Tuning an antibody against a DUF397 protein

A phenylalanine sits in a loop of the target, a DUF397 domain-containing protein from Actinomycetes, and the heavy chain of an antibody Fv gathers around it. Every structure and outcome described here is a computed prediction, and none has been tested by experiment.

Target sequence: MRSVAKFCGQCNCGCPELFVDETAPVERQVVITDDFGQRVEMSLDQFGSIVEAAKSGSLDSLALVH

Starting antibody: VH: QVQLKESGPGLVAPSQSLSITCTVSGFSLTRSAIHWVRQPPGKGLEWLGVIAHGRPIRYNSALMSRLSINRDNSKSQVFLKLNSLQTDDTAIYYCARYVDTQDESRFYWGQGTLVTVSA VL: DIQMTQSPASLSASVGETVTITCRASENIFDKLAWYQHKQGKSPQLLVYNADNLAEGVPSRFSGSGSGTQFSLKINSLQPEDFGSYYCQHQFIVPFTFGGGTKLEIK

In silico complex, binder last:
Amino acid sequence: MRSVAKFCGQCNCGCPELFVDETAPVERQVVITDDFGQRVEMSLDQFGSIVEAAKSGSLDSLALVH
Amino acid sequence: QVQLKESGPGLVAPSQSLSITCTVSGFSLTRSAIHWVRQPPGKGLEWLGVIAHGRPIRYNSALMSRLSINRDNSKSQVFLKLNSLQTDDTAIYYCARYVDTQDESRFYWGQGTLVTVSA
Amino acid sequence: DIQMTQSPASLSASVGETVTITCRASENIFDKLAWYQHKQGKSPQLLVYNADNLAEGVPSRFSGSGSGTQFSLKINSLQPEDFGSYYCQHQFIVPFTFGGGTKLEIK
Repeated sequence: MRSVAKFCGQCNCGCPELFVDETAPVERQVVITDDFGQRVEMSLDQFGSIVEAAKSGSLDSLALVH
Repeated sequence: QVQLKESGPGLVAPSQSLSITCTVSGFSLTRSAIHWVRQPPGKGLEWLGVIAHGRPIRYNSALMSRLSINRDNSKSQVFLKLNSLQTDDTAIYYCARYVDTQDESRFYWGQGTLVTVSA
Repeated sequence: DIQMTQSPASLSASVGETVTITCRASENIFDKLAWYQHKQGKSPQLLVYNADNLAEGVPSRFSGSGSGTQFSLKINSLQPEDFGSYYCQHQFIVPFTFGGGTKLEIK
């Protein structure tokens, strides 16, 4: 059981981490932590919505550097 | 270089308050998490709390009624206050910076400061 | 809060022996576990981070293993400088609690 990804952005600082535990209750199978020890929990299905939004390009303007 | 240094009162009487200052250099408090840890004589390490930019301060639940953490970014200082002291609050107190980047995931520790609570 | 149960509380061993210290977490902490060596009068010294990554400058006779809720620190070929206390700490969600510690005495 390891973190799946760190999201450090360009600053490489205070990186949120993504964890997946498929043995956990459905509503807590995906966890994103901040580097201060707080967390957001969701289902794999809910996380899949984030993945599909990224793949569709609907989030692309949020990734642009201003 | 990242550095943290604790400065405390040394000796404090029971029922009074303990104040410790953590002075930092080599990094910005506005982008950092500072944790507090103590070790009573002959006992283990005990996590006390954390202060970080843009986040609620978190405390050890057993101590949260007596404990407060504050910071002054312009002075590069973090403060620990523990009220209603008892003799079992005697400990070495540490401040530490938690760093979690792609390159490292660790604490950088201060030297510690001994506080003795004695009548 | 996540509880860390560390065993044994104390351990005596001879130079050259191999010892193992264990920590159990009360809930899944994935690989977010650190091991420290803590000698009297000094700040804790990092040995292992993220369960099995050896910290810079730490001798290769130290190794960490485990994930989820079960973790171990192994010290091969004990040296006289290895005596002292050892602690695990989880770094998953605050509070970042410590194990109760292991005092290692060299005969």

Antibody residues are labelled heavy or light and numbered sequentially along each chain, not by a standard antibody scheme. At the start, that phenylalanine, target Phe36, rests against heavy Ala33, Ala52 and Arg55. The third heavy loop, CDR-H3, meets target Lys6 and a cysteine-rich loop containing target Asn12. The light chain covers the strand bearing target Phe19 and reaches the target's amino terminus. Each mutant is built on, and compared with, the best design so far, called the incumbent.

Mutant 1. Asparagine goes in place of heavy Pro56, a CDR-H2 residue that only grazes target Gln38. Scoring this mutation suggests poorer binding, and the starting design remains the incumbent. The mutant cannot be placed reliably on the target, so there are no new contacts to read. Proline restricts the backbone and may help shape this loop beside target Phe36.

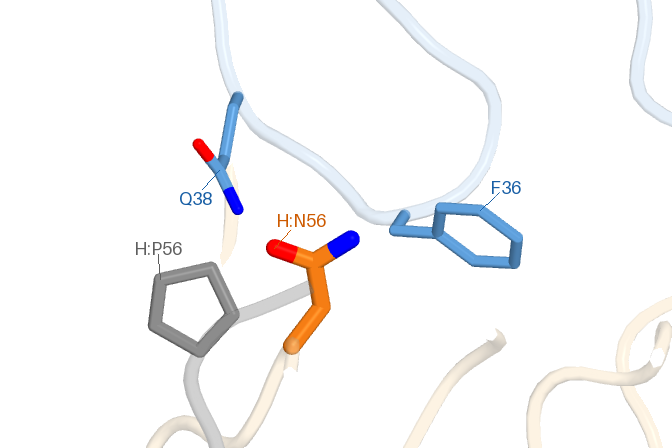
Asparagine (orange) in place of heavy Pro56 (gray), near target Phe36 and Gln38 (blue), with the mutant laid onto the earlier design's pose. In every panel, a dashed line is a polar contact in that particular model; the discussion ignores those that don't recur across predictions.

Mutant 2. Glutamate goes in place of heavy Asp100 in CDR-H3. The aspartate forms a salt bridge with target Lys6 and a backbone hydrogen bond with target Cys15, while lying near the like-charged target Glu17. In this mutant the predicted interaction is strengthened, and it becomes the incumbent. Glutamate keeps the salt bridge, lies against target Lys6, Gly14 and Cys15, and bonds backbone to backbone with target Asn12. Elsewhere, heavy Arg58 gains a hydrogen bond to the backbone of target Phe36, though light Asp31 loses its salt bridge to target Arg2. The extra methylene probably improves the fit, despite negative charge now nearby on both target Glu17 and Asp35.

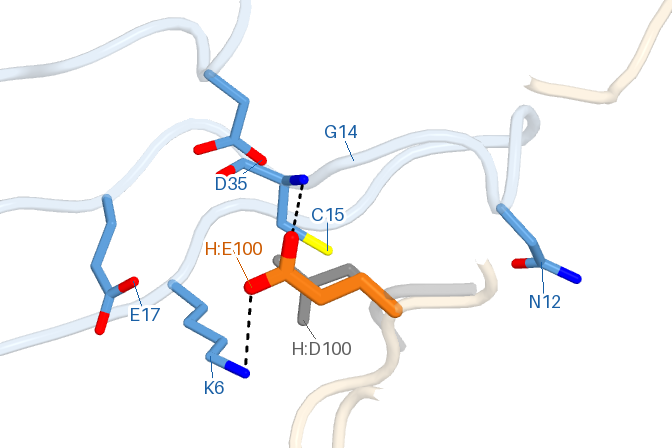
Glutamate in place of heavy Asp100, among target Lys6, Asn12, Gly14, Cys15, Glu17 and Asp35, with the old binder laid onto the new pose.

Mutant 3. Tryptophan goes in place of light Phe30, a CDR-L1 residue resting on target Met1, Arg2, Phe19 and Asp21. The mutant's computed affinity increases, and the tryptophan is carried forward. It keeps those neighbours, extends to target Val20 and Val31, and hydrogen-bonds to the Val20 backbone. Light Asp31 and Asp52 also regain salt bridges with target Arg2. Indole likely suits this patch because it offers both a broad nonpolar face and an NH donor, which a phenyl ring lacks.

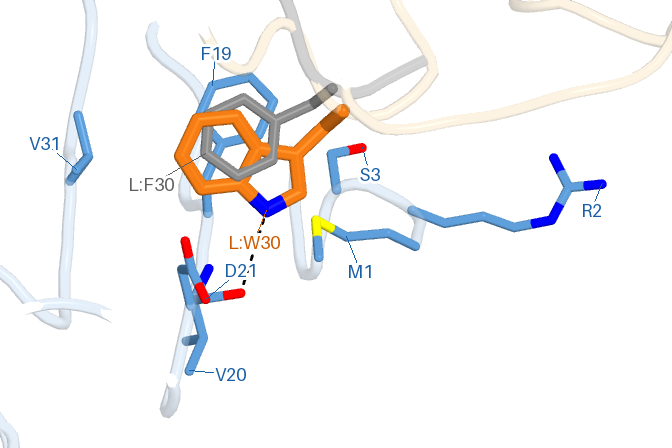
Tryptophan in place of light Phe30, with target Met1, Arg2, Phe19, Val20, Asp21 and Val31.

Mutant 4. This mutant has asparagine in place of heavy Ser32, asparagine in place of heavy Glu100, and tryptophan in place of light Phe96. The serine brushes target Cys11 and Cys13, the glutamate pairs with target Lys6, and the phenylalanine just reaches target Asp35. The mutant gains predicted affinity, and all three mutations pass into the incumbent. Heavy Asn32 hydrogen-bonds to target Asn12 and heavy Asn100 to target Lys6 and Asp35, while light Trp96 stays marginal. New bonds also join the heavy Tyr98 backbone to target Asn12, and heavy Ser105 to target Lys6. A neutral amide at heavy position 100 plausibly satisfies the lysine without repelling the nearby acids, but no single mutation can take the credit.

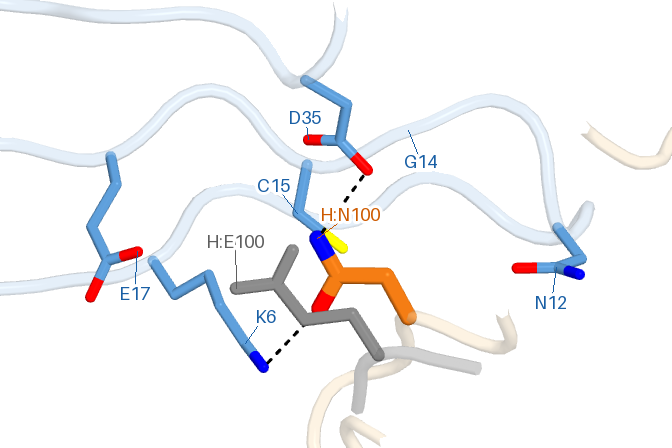
Asparagine in place of heavy Glu100, among target Lys6, Asn12, Gly14, Cys15, Glu17 and Asp35.

Mutant 5. Alanine goes in place of heavy Val99, which makes only glancing contact with target Asn12. Scoring the mutation suggests much poorer binding, so the valine stays. Alanine has no steady contact, and target Asn12 loses its hydrogen bonds to heavy Asn32, Tyr98 and Asn100, although heavy Arg31 now leans on it. The branched valine probably braces CDR-H3 so that its neighbours line up with the target.

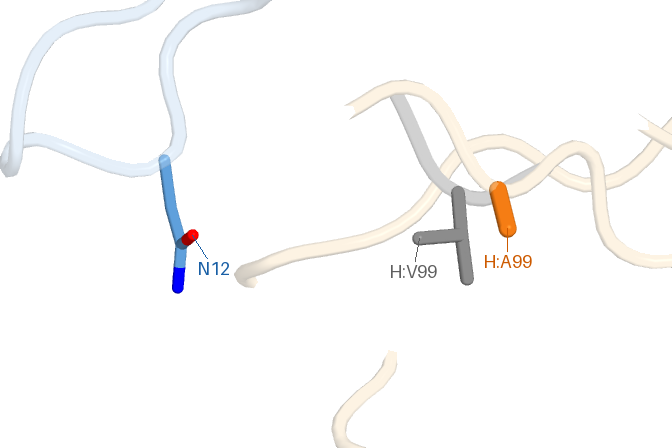
Alanine in place of heavy Val99, beside target Asn12.

Mutant 6. The light chain takes leucine in place of Trp30, tyrosine in place of Asn50, and tyrosine in place of Phe92. The tryptophan covers the patch around target Phe19, the asparagine skims target Arg2, and the phenylalanine lies on target Phe19 and Thr33. In this mutant the modelled interaction is greatly weakened, and the incumbent stands. No trustworthy arrangement of the complex emerges. Losing the indole's surface and donor is a reasonable suspect, but either tyrosine could contribute.

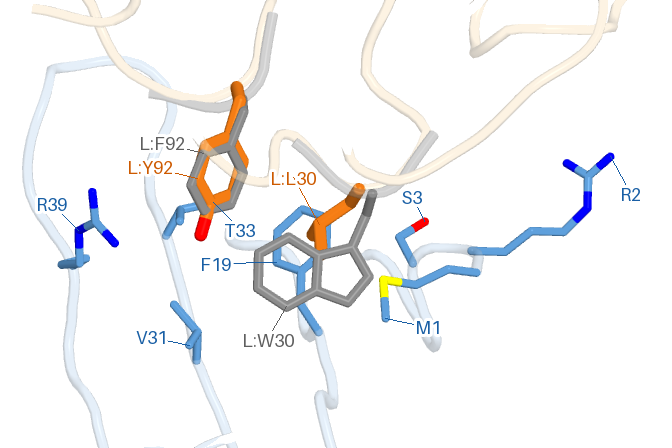
Leucine in place of light Trp30 and tyrosine in place of light Phe92, laid onto the earlier design's pose near target Met1, Arg2, Phe19 and Thr33.

Mutant 7. Lysine goes in place of heavy Arg58, tyrosine in place of light Asp31, and leucine in place of light Ile93. The arginine bonds to the backbone of target Phe36, the aspartate holds target Arg2 and Ser3, and the isoleucine sits against target Gly37 and Arg39. Predicted affinity decreases sharply, and none of these is kept. Lysine loses the backbone bond, tyrosine gives up the salt bridge while hydrogen-bonding to target Ser3 and Glu17, and leucine adds contact with target Thr33. Light Trp30 also lets go of target Val20. The new contacts apparently cannot repay the losses, though the blame cannot be divided.

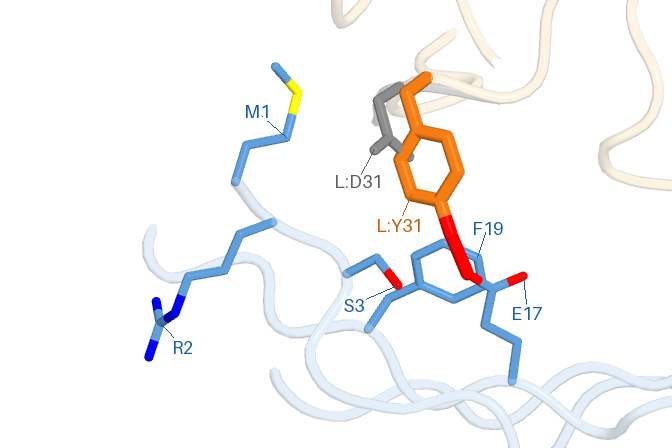
Tyrosine in place of light Asp31, with target Met1, Arg2, Ser3, Glu17 and Phe19.

Mutant 8. Asparagine goes in place of heavy Arg58, arginine in place of light Lys32, and leucine again in place of light Ile93. The lysine forms a salt bridge with target Glu17 and lies along target Phe19; the other two touch the target as just described. The mutant loses a great deal of computed affinity and is set aside. All three replacements keep the main contacts, so these do not explain the result. Elsewhere, heavy Tyr98, heavy Ser105 and light Glu27 lose polar links to target Asn12, Lys6 and Arg39 respectively, perhaps reflecting a wider shift in the fit.

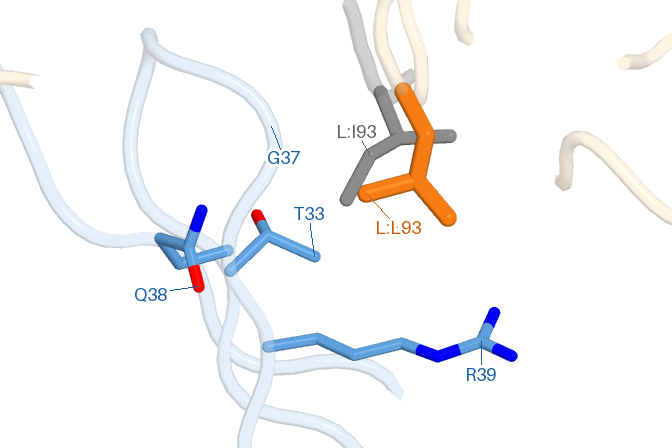
Leucine in place of light Ile93, with target Thr33, Gly37, Gln38 and Arg39.

Mutant 9. The sole mutation is methionine in place of heavy Arg58, the hydrogen-bond partner of the target Phe36 backbone. Scoring it suggests far poorer binding, and the arginine remains. Methionine hardly reaches that phenylalanine, and heavy Tyr98 again loses its bond to target Asn12. Methionine is long and flexible but has no side-chain donor, which probably accounts for the loss.

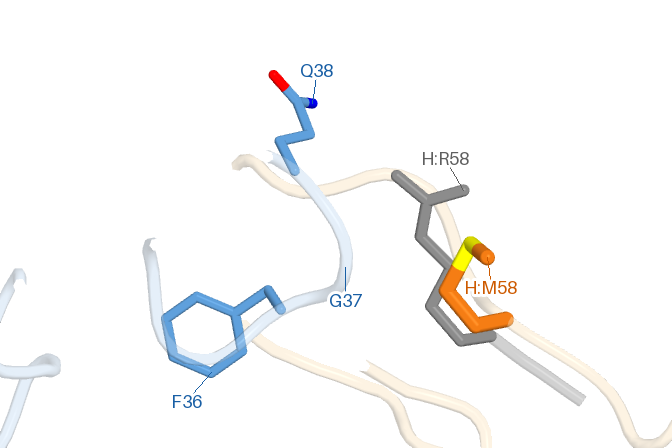
Methionine in place of heavy Arg58, with target Phe36, Gly37 and Gln38.

Mutant 10. Tyrosine goes in place of light Trp96, a CDR-L3 residue at the fringe of target Asp35. In this mutant the predicted interaction is essentially preserved, and the incumbent is unchanged. Tyrosine is just as peripheral, so either ring seems to serve. The bond from heavy Ser105 to target Lys6 disappears without evident cost.

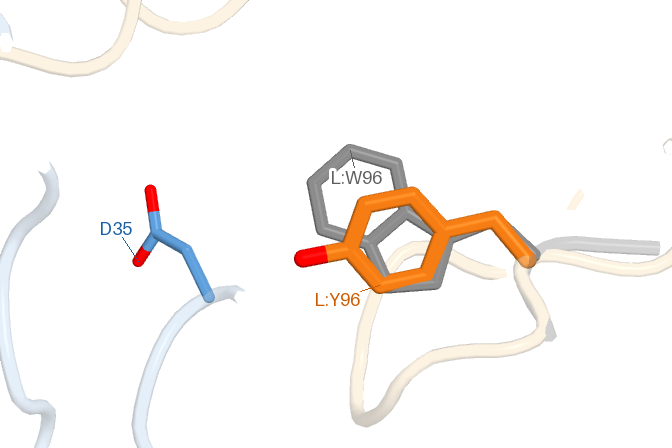
Tyrosine in place of light Trp96, near target Asp35.

Mutant 11. Glycine goes in place of heavy Gln102, which hydrogen-bonds to the backbone of target Lys6 and rests on target Cys8. The mutant's expected affinity decreases steeply, so the glutamine is retained. Only a faint contact with the cysteine survives, while heavy Ser105 loses its bond to target Lys6 and light Trp30 its packing against target Val20. Glycine removes the side chain and probably loosens CDR-H3 as well.

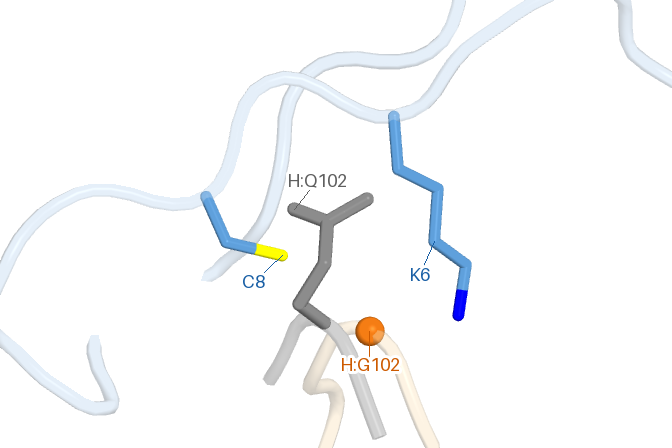
Glycine in place of heavy Gln102, with target Lys6 and Cys8.

Mutant 12. Glutamine goes in place of heavy Glu104, which scarcely meets target Lys6. The mutant keeps roughly the same predicted affinity and does not displace the incumbent. Glutamine is equally remote from the lysine. With no salt bridge to lose, the charge here appears to matter little.

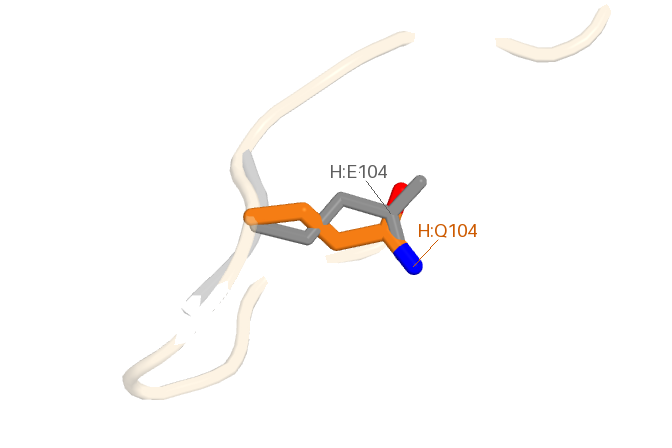
Glutamine in place of heavy Glu104, with no target residue close enough to be drawn.

Mutant 13. Glutamine goes in place of heavy Arg58, which bonds to the target backbone at Phe36. Scoring the mutation suggests about unchanged binding, and the incumbent keeps its arginine. Glutamine also hydrogen-bonds to that backbone and settles against the phenylalanine. Set beside methionine, this implies that a well-placed donor matters more than positive charge. Lysine missed the bond in mutant 7 and asparagine kept it in mutant 8, but companion mutations cloud both results.

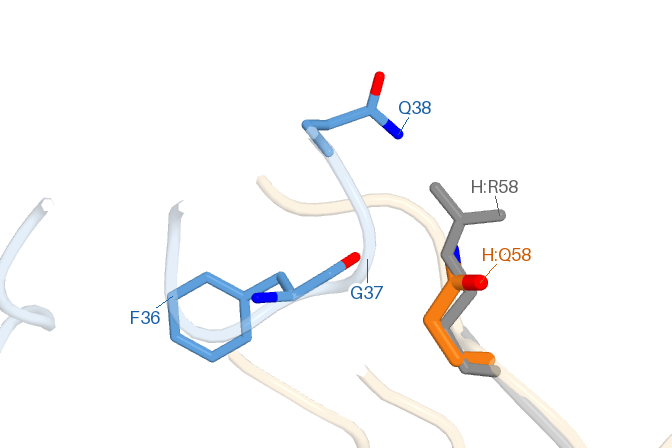
Glutamine in place of heavy Arg58, with target Phe36, Gly37 and Gln38.

Mutant 14. Asparagine goes in place of light Asp31, which forms a salt bridge with target Arg2 and a hydrogen bond to the backbone of target Ser3. In this mutant the computed interaction is weakened, and the aspartate stays. Asparagine merely brushes the serine, although light Trp30 and Ile93 gain some packing. Aspartate and asparagine are nearly the same shape, so the missing charge is the likely cause.

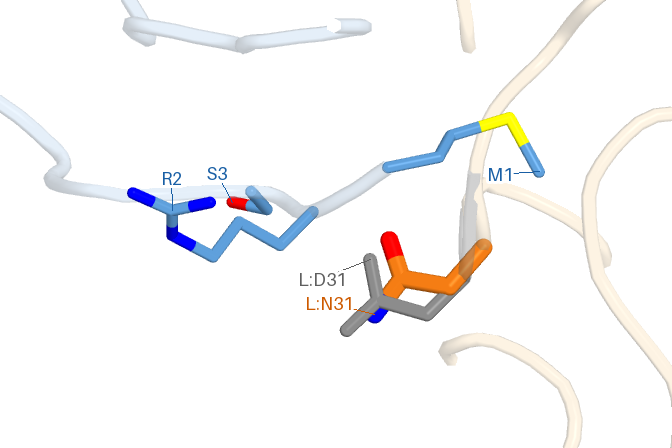
Asparagine in place of light Asp31, with target Met1, Arg2 and Ser3.

Mutant 15. Tyrosine goes in place of heavy Asn32, lysine in place of heavy Arg58, and glycine in place of light Asp52. The old residues make polar links to target Asn12, Phe36 and Arg2 respectively. Predicted affinity decreases, and the incumbent holds. Tyrosine and lysine touch their partners without hydrogen-bonding, and glycine makes no lasting contact. Heavy Arg31 and Ala33 gain backbone bonds to target Asn12 as heavy Tyr98 loses its own, and heavy Ala33 and Ala52 leave target Phe36. The lost polar links may outweigh the gains, but the mutations' effects cannot be separated.

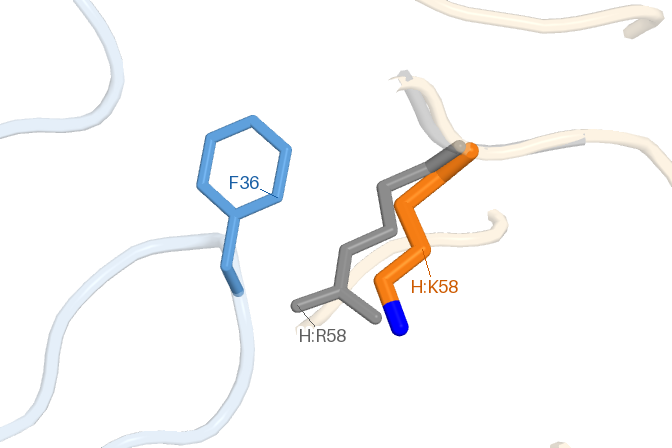
Lysine in place of heavy Arg58, beside target Phe36, with the old binder laid onto the new pose.

The best design overall is mutant 4, which has a confidently modelled interface and is predicted to bind far better than the start. It differs from the start by heavy Asn32 and Asn100 and light Trp30 and Trp96.

Final antibody: VH: QVQLKESGPGLVAPSQSLSITCTVSGFSLTRNAIHWVRQPPGKGLEWLGVIAHGRPIRYNSALMSRLSINRDNSKSQVFLKLNSLQTDDTAIYYCARYVNTQDESRFYWGQGTLVTVSA VL: DIQMTQSPASLSASVGETVTITCRASENIWDKLAWYQHKQGKSPQLLVYNADNLAEGVPSRFSGSGSGTQFSLKINSLQPEDFGSYYCQHQFIVPWTFGGGTKLEIK

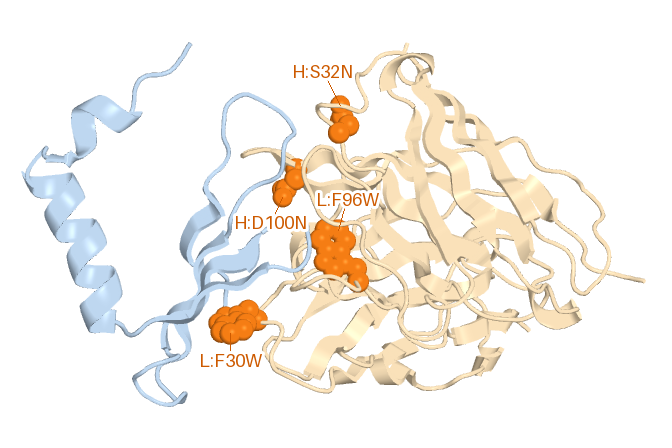
The whole final complex, with the target pale blue, the antibody pale orange and the side chains that differ from the start as orange spheres.

On the light chain, the predictions favour tryptophan at position 30, spread over the target Phe19 patch and bonded to the target backbone, and a negative charge at position 31 facing target Arg2. Light Lys32, Asp52, Phe92 and Ile93 add complementary charges and nonpolar packing, though none is tested alone.

On the heavy chain, they favour a long hydrogen-bond donor at position 58, arginine or glutamine, to meet the backbone of target Phe36. They also favour heavy Val99, probably as a brace, and heavy Gln102 against target Lys6 and Cys8. At heavy position 100, glutamate does better than aspartate, and asparagine does best in a combination that also puts asparagine at heavy position 32.

The predictions leave room for conservative swaps at light position 96 and heavy position 104. They argue against neutralizing light Asp31, removing the donor at heavy position 58, trimming heavy Val99 or Gln102, and disturbing the hydrogen bonds around target Asn12. They also caution against treating a residue as free to change because it hardly touches the target, as heavy Pro56 and Val99 illustrate.